# An antibody Fv at the surface of a restriction endonuclease

The target is a restriction endonuclease from Pseudomonadota, or possibly one domain of it.

Target sequence: MPKKNTNARYRTEAFERQNGRCIYCDAQMWLGGALAQRAFGEAHGIRPRAARAFKATAEHLVPRQNGGRTDRDNIAAACRLCNMRRHRRKWQLTPEQFRAHVQRRLAAGRWR

Starting Fv: VH: EVQLVQSGAEVKKPGASVKVSCKASGYTFTSSNMYWVRQAPGQGLEWIGEINPSFGSTNFNEKFKSRATLTVDTSTSTAYLELSSLRSEDTAVYYCARNNLDTYWGQGTLVTVSS VL: DIQMTQSPSSLSASVGDRVTITCKASQNILNRLAWFQQKPGKAPKGLIRSAKYLQSGVPSRFSGSGSGTDFTLTISSLQPEDFATYYCQQIYRIPLTFGQGTKVEIK

A model of the two together, with the target as the first chain:
């Protein structure tokens, strides 16, 4: 029997609160396994591997390295791409700053 | 307890605008998207659009995109739908609803558009 | 737009009956489906989200199943308060379209 995962539970709650859209790029996301990934790819006209970037992840608004806790108030849903790019930065932006960055890059056609 | 309380009924003439309010309580307002649905008399439900209160970002049914405006006031935990260039076909009950695992609906606001 | 088709459009049933309502999506919506109950003059009430998640305060006689394009709402033993109109809604892709509704009436 798989064990419950607090990150996954809070991510699913956030996913529903956000109607399945990434808090940073506004793209529709997906949850589930390989069948969901393939179905998302088909629905959006992209290969299953490319659909991986749109998988919903647990986004720590205050990162753990900055004292952020795993609780409902600190967990949002972000697509895998946005989550990875925010947390790879040497100097992490606030959620508001990062969203503004993502939206500027999207408007320029340089985010995805 | 979660509550969504909407403004009262409105009567408008064609070409006018209406602004419906939806005041939320019993949860963290900025944590959940709010969406708007309407129901014409004797008809089914029609999704208008949604707003993320944290960022003010919106998504619309294309049918309404040119005439509908969704806003929030986080200081009062209130969401607003404004619909402009009203037509008689816009006569409906307008509902706000909170997105979450548990979806809660406002009581509805009747908007009547008649000449 | 994703079209949602409910079956039947209406039905008559007696208290204690098992009632099944189906909802078909015009394309794969994964598990992104919600069910609502609406009584005349009232706002809709959420029953089920994500195809099978029973919302708080909803009696256990209500259940949902399905994924992909075919979904089912079941009332295991119909009660007097269950006579209402039922709607499905896909919550996958904007616009978040509803089915046309299924009216459940007293036989």
């Amino acid at each position: 029997m798989p064990k419950k995962n607090t990150n996954a539970r809070y991510r699913t709650e956030a996913f529903e609160r956000q109607n399945g859209r990434c808090i940073y790029c506004d793209a529709q996301m997906w949850l589930g396994g390989a069948l969901a990934q393939r179905a998302f790819g088909e629905a959006h006209g992209i290969r299953p591997r490319a659909a991986r970037a749109f998988k919903a992840t647990a986004e720590h608004l205050v990162p753990r390295q900055n004292g952020g806790r795993t609780d409902r108030d600190n967990i949002a849903a972000a697509c895998r791409l946005c989550n990875m790019r925010r947390h790879r930065r040497k100097w992490q932006l606030t959620p508001e700053q990062f969203r503004a960055h993502v939206q500027r890059r999207l408007a320029a056609g340089r985010w995805r | 307890e979660v509550q969504l309380v909407q403004s009262g009924a409105e009567v408008k003439k064609p070409g006018a605008s209406v602004k419906v309010s939806c005041k939320a309580s019993g949860y963290t307002f900025t944590s959940s998207n709010m969406y708007w649905v309407r129901q014409a008399p004797g008809q089914g439900l029609e999704w208008i659009g949604e707003i993320n209160p944290s960022f003010g970002s919106t998504n619309f049914n294309e049918k309404f995109k040119s005439r509908a405006t969704l806003t929030v006031d986080t200081s009062t935990s209130t969401a607003y739908l404004e619909l402009s260039s009203l037509r008689s076909e816009d006569t409906a009950v307008y509902y706000c609803a909170r997105n979450n695992l548990d979806t809660y609906w406002g009581q509805g606001t009747l908007v009547t558009v008649s000449s | 737009d994703i079209q949602m088709t409910q079956s039947p459009s209406s039905l008559s049933a007696s208290v204690g009956d098992r009632v099944t309502i189906t909802c078909k999506a015009s394309q794969n919506i994964l598990n992104r489906l919600a069910w609502f109950q609406q009584k005349p003059g009232k706002a809709p009430k959420g029953l089920i989200r994500s195809a099978k998640y029973l919302q708080s305060g909803v009696p256990s006689r209500f259940s949902g199943s399905g994924s992909g394009t075919d979904f089912t709402l079941t009332i295991s033993s119909l009660q007097p308060e269950d006579f209402a109109t039922y709607y499905c809604q896909q919550i996958y892709r904007i616009p978040l379209t509803f089915g046309q509704g299924t009216k459940v009436e007293i036989k």

The site centres on a helix carrying E13, F15, E16, R17 and Q18, and on the loop residues N19, R21, I23 and Q28 that follow it. Other helices contribute A39, F40, A43, H44, D73, P95, E96 and R99.

Binder residues are marked HC (heavy chain) or LC (light chain), and unmarked residues belong to the target. Numbering runs sequentially along each chain and follows no antibody scheme. All structures and outcomes here are computed, not measured. Each step is made on the best design so far, called the reference, and compared with it.

## Step 1: HC Y35F and HC N59Y

HC Y35, in CDR-H1, has no steady target contact, and HC N59, in CDR-H2, only grazes R21. When both swaps are modelled, the complex is stabilized, and this design becomes the reference.

HC F35 still stands clear, while HC Y59 lies against R21 and D26 and hydrogen-bonds to D26. LC R49 and LC I94 also gain contacts. The tyrosine's longer reach may help, but the swaps are not tested separately.

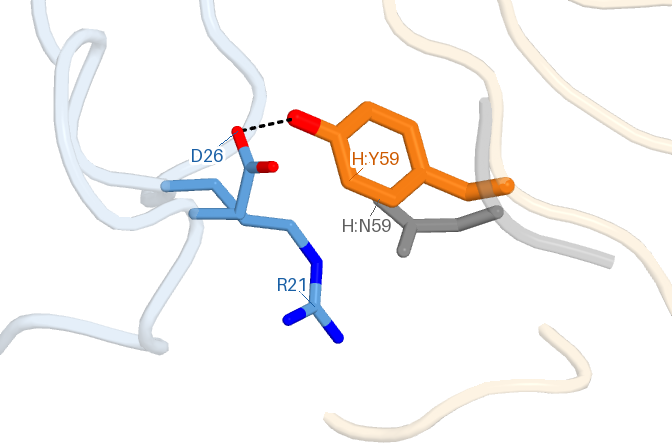
HC N59Y beside R21 and D26, with the old side chain gray, the new one orange and target residues blue. Dashes in these pictures mark polar contacts in a single prediction; some don't hold up in repeat predictions, and the text doesn't count them.

## Step 2: HC Y59S and HC N99L

HC Y59 touches R21 and D26, while HC N99, in CDR-H3, rests on R17 and N19. Predicted target engagement falls with these swaps, and the reference stays.

The pose shifts. HC S59 hydrogen-bonds to D26 and R99, but HC L99 hardly reaches N19, and CDR-H1 loses contacts with R17 and Q18. Leucine may be a poor partner for this polar stretch.

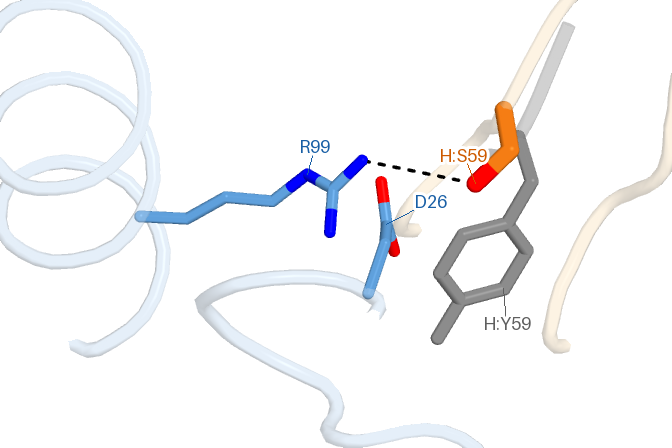
HC Y59S near D26 and R99, with the old binder laid onto the new pose.

## Step 3: LC R32N, LC Y92T and LC R93N

LC R32, in CDR-L1, lies on F15 and forms a salt bridge with E16. In CDR-L3, LC Y92 contacts Q28, A43 and H44, and LC R93 hydrogen-bonds to the A43 backbone. The swaps render the binder far less potent in prediction, and are dropped.

No reliable pose emerges. The shorter, neutral side chains plausibly give up both charge pairing and surface coverage.

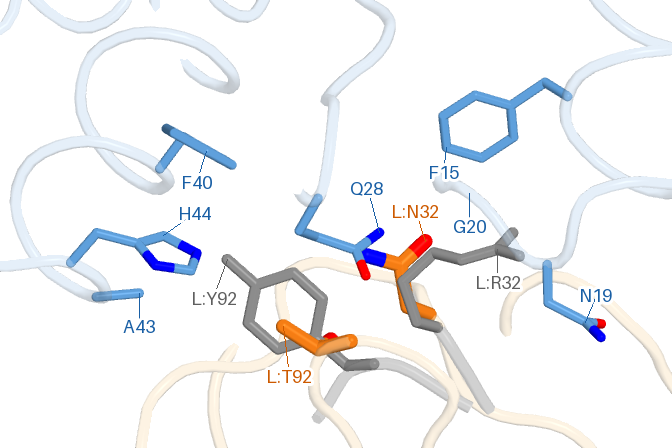
LC Y92T and LC R32N, with target residues including F15, Q28, A43 and H44.

## Step 4: HC S31E, HC L101K and LC Y92L

HC S31 hydrogen-bonds to R17 through its backbone, HC L101 lies across E13 and E16, and LC Y92 reaches Q28, A43 and H44. This variant is predicted to bind much more loosely, so the reference holds.

HC E31 keeps the backbone bond and leans on R17. HC K101 finds no steady contact despite the nearby glutamates, and LC L92 has only a backbone bond to Q28. Opposite charges seem not to make up for lost packing.

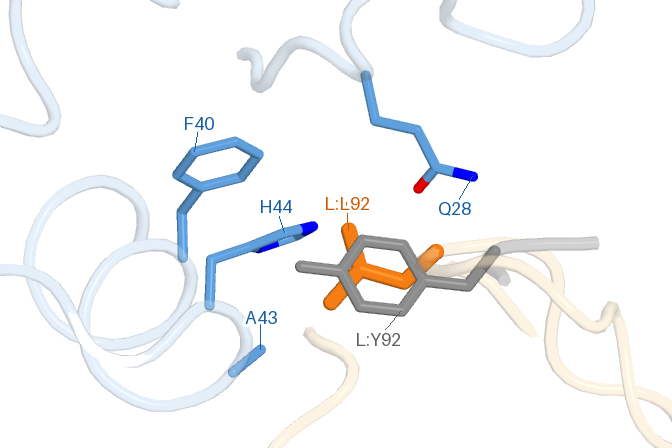
LC Y92L beside Q28, F40, A43 and H44.

## Step 5: HC N99K and HC N100G

HC N99 rests on R17 and N19, and its neighbour HC N100 on R17. Calculations indicate that the swaps favor complex formation, giving a new reference.

HC K99 keeps that packing and adds a hydrogen bond to N19, while HC E50 loses its own. HC G100 only skims E16 and R17. Lysine offers a flexible stem with a donor at its tip, and glycine may give the loop room to settle; either could contribute.

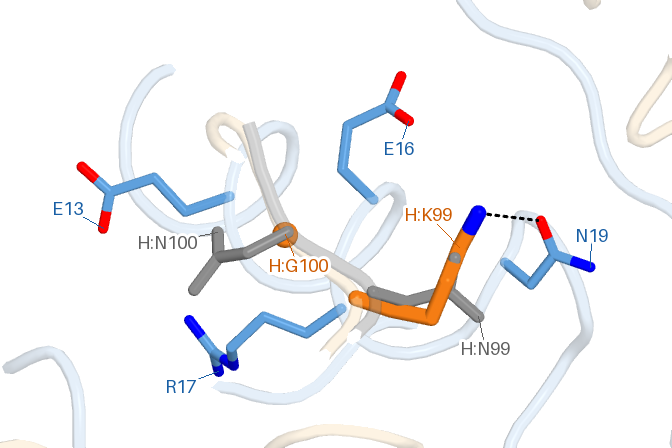
HC N99K and HC N100G beside E13, E16, R17 and N19.

## Step 6: HC Y59N and LC R93H

In this reference, HC Y59 touches and hydrogen-bonds to D26, and LC R93 merely brushes A43 and H44. With both swaps modelled, the complex is about as stable as before, and the reference is unchanged.

HC N59 grazes R21, and LC H93 grazes Q28. Unless the effects cancel, neither position bears much load, and the D26 bond appears dispensable.

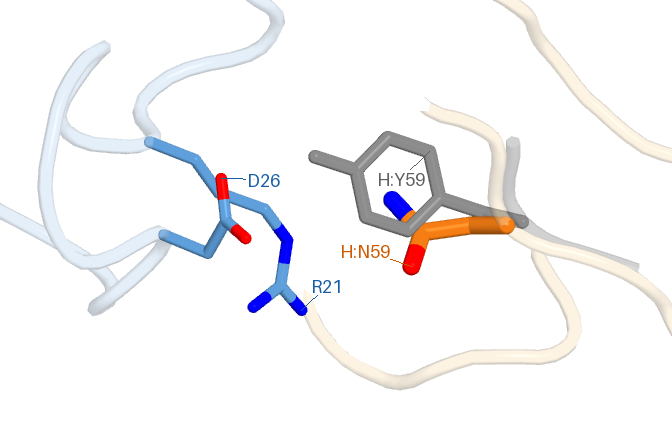
HC Y59N beside R21 and D26.

## Step 7: HC F55G and HC G100P

HC F55, in CDR-H2, sits against P95, E96 and R99, whereas HC G100 scarcely meets E16 and R17. Predicted engagement drops sharply, and the swaps are set aside.

The model cannot place the binder with confidence. Glycine removes the aromatic surface and proline constrains CDR-H3, so either may be responsible.

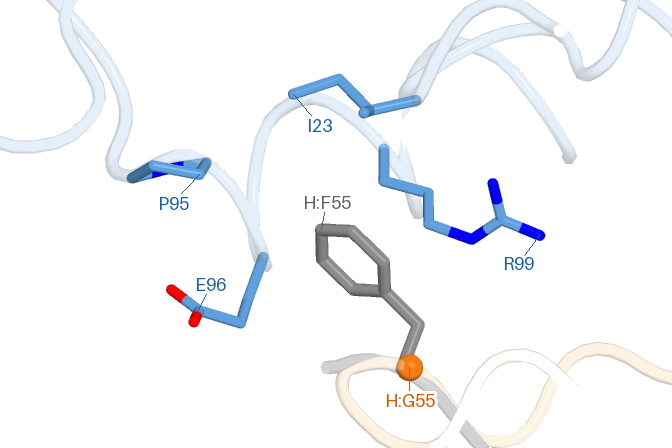
HC F55G beside I23, P95, E96 and R99.

## Step 8: HC N33H, HC F55S and HC G100L

HC N33, in CDR-H1, touches Q18 and shares a backbone-to-backbone hydrogen bond with R17. HC F55 covers P95, E96 and R99, and HC G100 skims E16 and R17. These swaps leave the binder far less potent in the model, and none is kept.

The pose is again uncertain. Serine cannot cover what a phenyl ring does, and the larger residues may crowd the helix around R17.

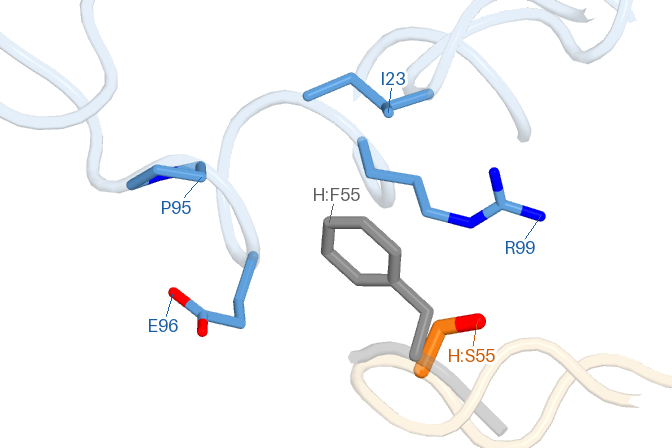
HC F55S near I23, P95, E96 and R99, with the variant laid onto the earlier design's pose.

## Step 9: HC S57E and LC R49K

HC S57, in CDR-H2, lightly touches R99, and the framework residue LC R49 forms a salt bridge with E16. Binding is predicted to be far looser, and the reference stands.

There is no dependable pose to inspect. Lysine keeps the charge but lacks arginine's reach and forked hydrogen bonding, which may matter at E16. The added glutamate could also be at fault.

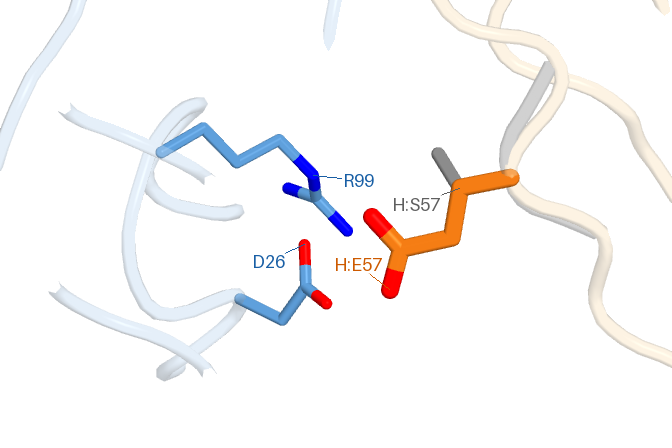
HC S57E near D26 and R99, with the variant laid onto the earlier design's pose.

## Step 10: LC R32T and LC R49G

Both arginines pair with E16, and LC R32 also lies on F15. Calculations indicate that the swaps strongly disfavor complex formation, so they are discarded.

No convincing pose is found. The likely cause is that E16 loses its positively charged partners.

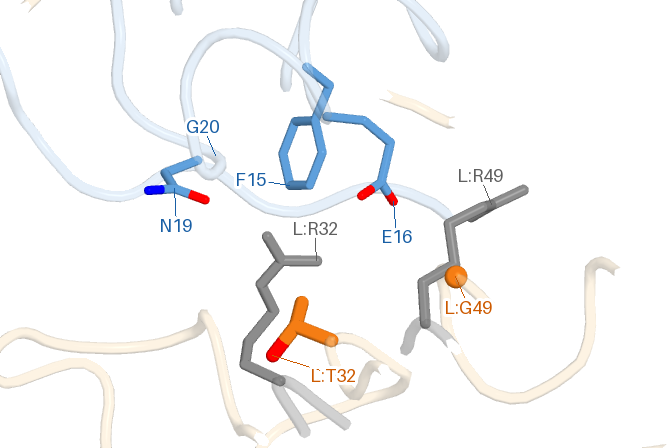
LC R32T and LC R49G beside F15, E16, N19 and G20.

## Step 11: HC Y59N, LC R93H and LC I94Y

HC Y59 contacts D26. LC R93 brushes A43 and H44, and LC I94 only just reaches R21. Modelling these swaps stabilizes the complex, and the variant becomes the reference.

HC N59 has no steady contact and LC H93 grazes R21, but LC Y94 rests on R21 and hydrogen-bonds to N19. The backbones of LC I91 and LC Y92 gain bonds to N19 and R21, respectively. The other swaps were neutral together in step 6, so the gain points to LC I94Y. Its ring probably supports the arginine while its hydroxyl reaches the amide.

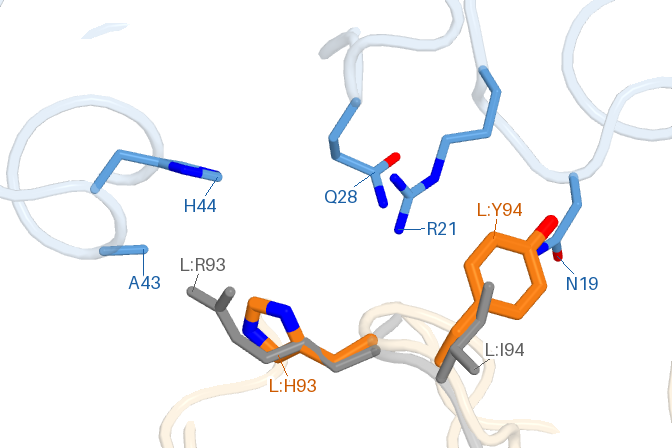
LC R93H and LC I94Y beside N19, R21, Q28, A43 and H44.

## Step 12: HC F55L and HC S57L

HC F55 now lies on E96 and R99, with HC S57 at the edge of R99. The predicted effect on engagement is a large loss, and the reference remains.

Both leucines touch R99 and HC L55 reaches I23, but the E96 contact disappears, as does the LC I91 bond to N19. A flat ring may suit these long side chains better than a branched aliphatic group.

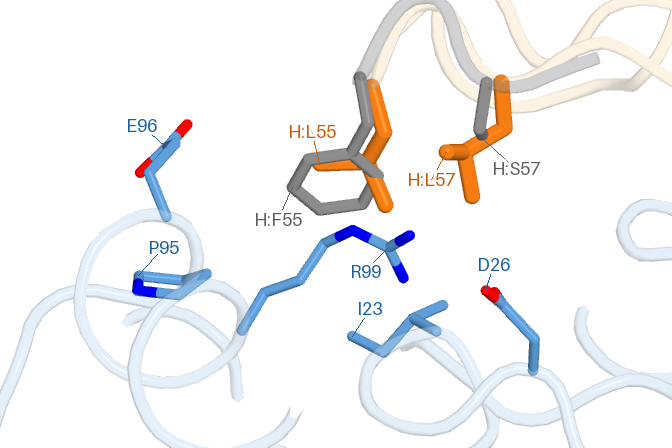
HC F55L and HC S57L beside I23, D26, P95, E96 and R99.

## Step 13: HC S32T and LC Y92R

HC S32 rests on R17. LC Y92 lies on Q28 and H44, hydrogen-bonds to H44, and bonds through its backbone to R21 and Q28. The swaps lower predicted potency and are not kept.

HC T32 still touches R17, and LC R92 makes hydrogen bonds with Q28, H44 and the A43 backbone while keeping its own backbone bonds. However, packing on Q28 and H44 is lost, CDR-H1 loosens at R17 and Q18, and LC I91 releases N19. The added polar contacts apparently do not compensate.

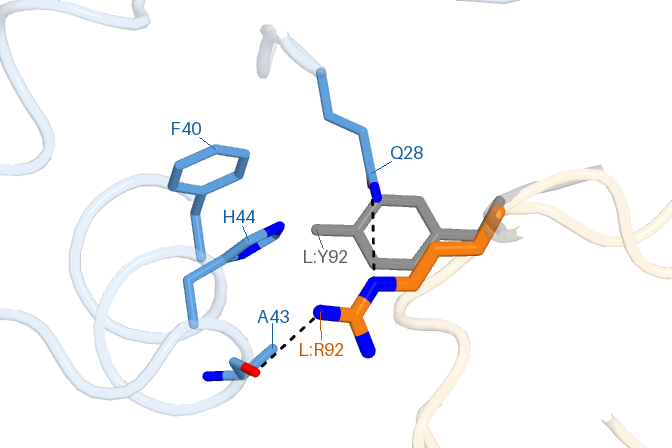
LC Y92R beside Q28, F40, A43 and H44.

## Step 14: HC K99T, HC G100L and LC I91Q

HC K99 lies on R17 and N19 and hydrogen-bonds to N19, which the LC I91 backbone also engages. HC G100 skims E16 and R17. The variant is expected to bind much more loosely, leaving the reference in place.

Its pose is unresolved. Threonine may be too short to reach N19, and leucine too bulky beside the helix.

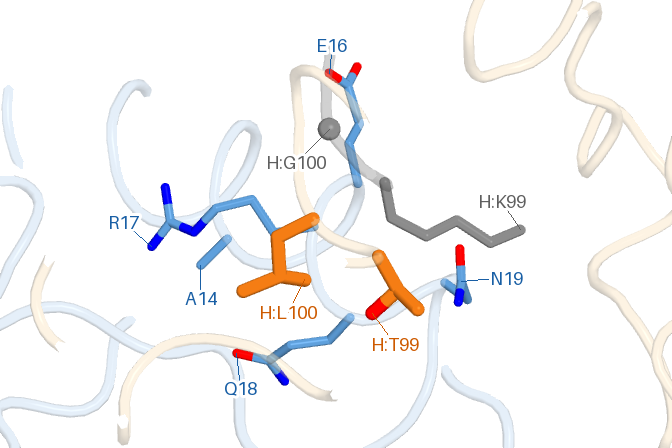
HC K99T and HC G100L beside A14, E16, R17, Q18 and N19.

## Step 15: HC T28H, HC E50T and LC N28S

These residues make only glancing contacts: HC T28 with D73, HC E50 with N19, and LC N28 with A43. Calculations indicate that the swaps disfavor the complex, and they are dropped.

HC H28 still grazes D73, while HC T50 and LC S28 have no steady contact. HC F35 now meets N19, but HC K99 loses its hold on R17 and N19. One inference is that HC E50 helps position the lysine.

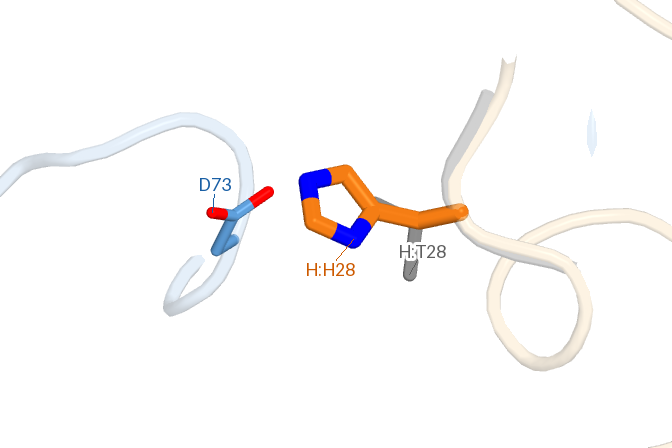
HC T28H beside D73.

## Step 16: HC G100L, LC I91Q and LC Y94A

HC G100 sits at the fringe of E16 and R17. The LC I91 backbone bonds to N19, and LC Y94 engages N19 and R21. When modelled, the swaps greatly destabilize the complex, so the reference is retained.

No trustworthy pose results. Alanine lacks the tyrosine's ring and hydroxyl, though the other swaps also appeared in step 14 and may share the responsibility.

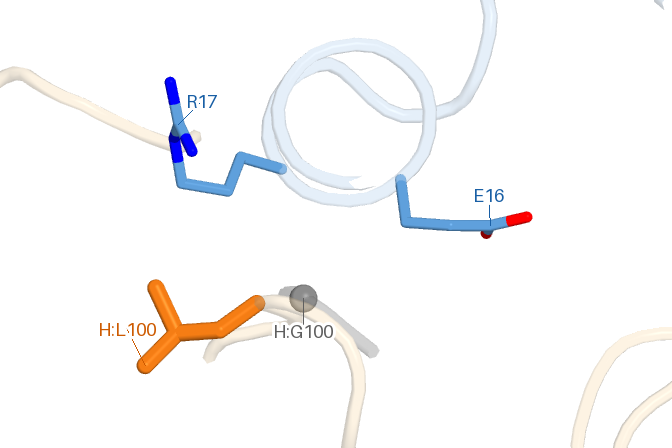
HC G100L near E16 and R17, with the variant laid onto the earlier design's pose.

## Step 17: HC N33Y and HC F55I

HC N33 touches Q18 and pairs its backbone with that of R17, while HC F55 covers E96 and R99. Predicted engagement is greatly reduced, and the swaps are not adopted.

HC Y33 preserves the asparagine's contacts, and HC I55 keeps R99 but loses E96. Losing the ring at HC position 55 may matter, but the contacts alone do not explain so large a decline.

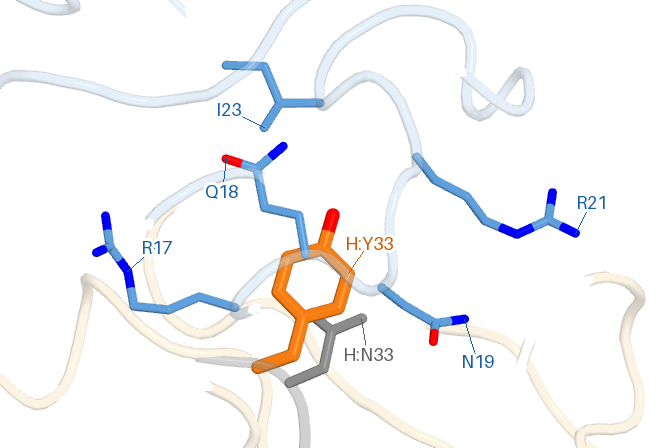
HC N33Y beside R17, Q18, N19, R21 and I23.

## The resulting design

The best design is that of step 11, with a confidently modelled interface and far better predicted binding than the start. It carries HC Y35F, HC N99K, HC N100G, LC R93H and LC I94Y, and HC position 59 has returned to asparagine.

Final Fv: VH: EVQLVQSGAEVKKPGASVKVSCKASGYTFTSSNMFWVRQAPGQGLEWIGEINPSFGSTNFNEKFKSRATLTVDTSTSTAYLELSSLRSEDTAVYYCARKGLDTYWGQGTLVTVSS VL: DIQMTQSPSSLSASVGDRVTITCKASQNILNRLAWFQQKPGKAPKGLIRSAKYLQSGVPSRFSGSGSGTDFTLTISSLQPEDFATYYCQQIYHYPLTFGQGTKVEIK

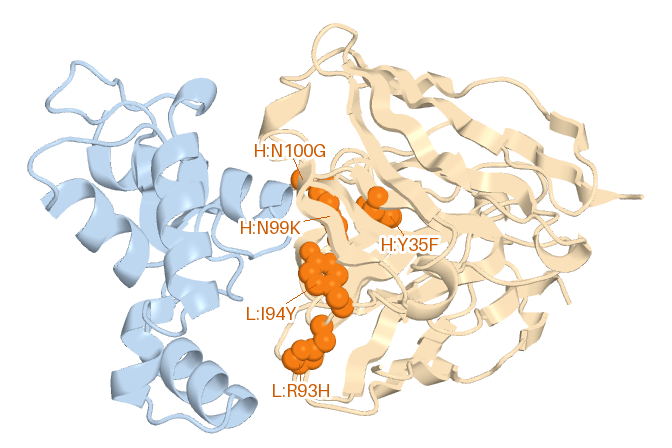
The whole final complex, with the target pale blue, the binder pale orange and side chains that differ from the start as orange spheres.

## What the target wants

The predictions favor a binder that surrounds the stretch from E16 to R21. E16 takes arginines at LC 32 and LC 49, a hydrogen bond from LC S50, and packing from HC L101, which also covers E13. R17 is held by backbone bonds from HC S31 and HC N33. N19 suits long hydrogen-bonding side chains, HC K99 and LC Y94, with glycine at HC 100 and HC E50 as a possible support.

Aromatic rings are favored where the target presents long polar side chains: LC Y94 on R21, LC Y92 on Q28 and H44, and HC F55 on E96 and R99. LC Y94 has the clearest individual evidence, since the other preferences rest on combined swaps. HC 59 and LC 93 appear more tolerant.

The models argue against replacing these rings, removing the arginines around E16, placing leucine or proline at HC 100, or giving up established packing for a hoped-for charge pair.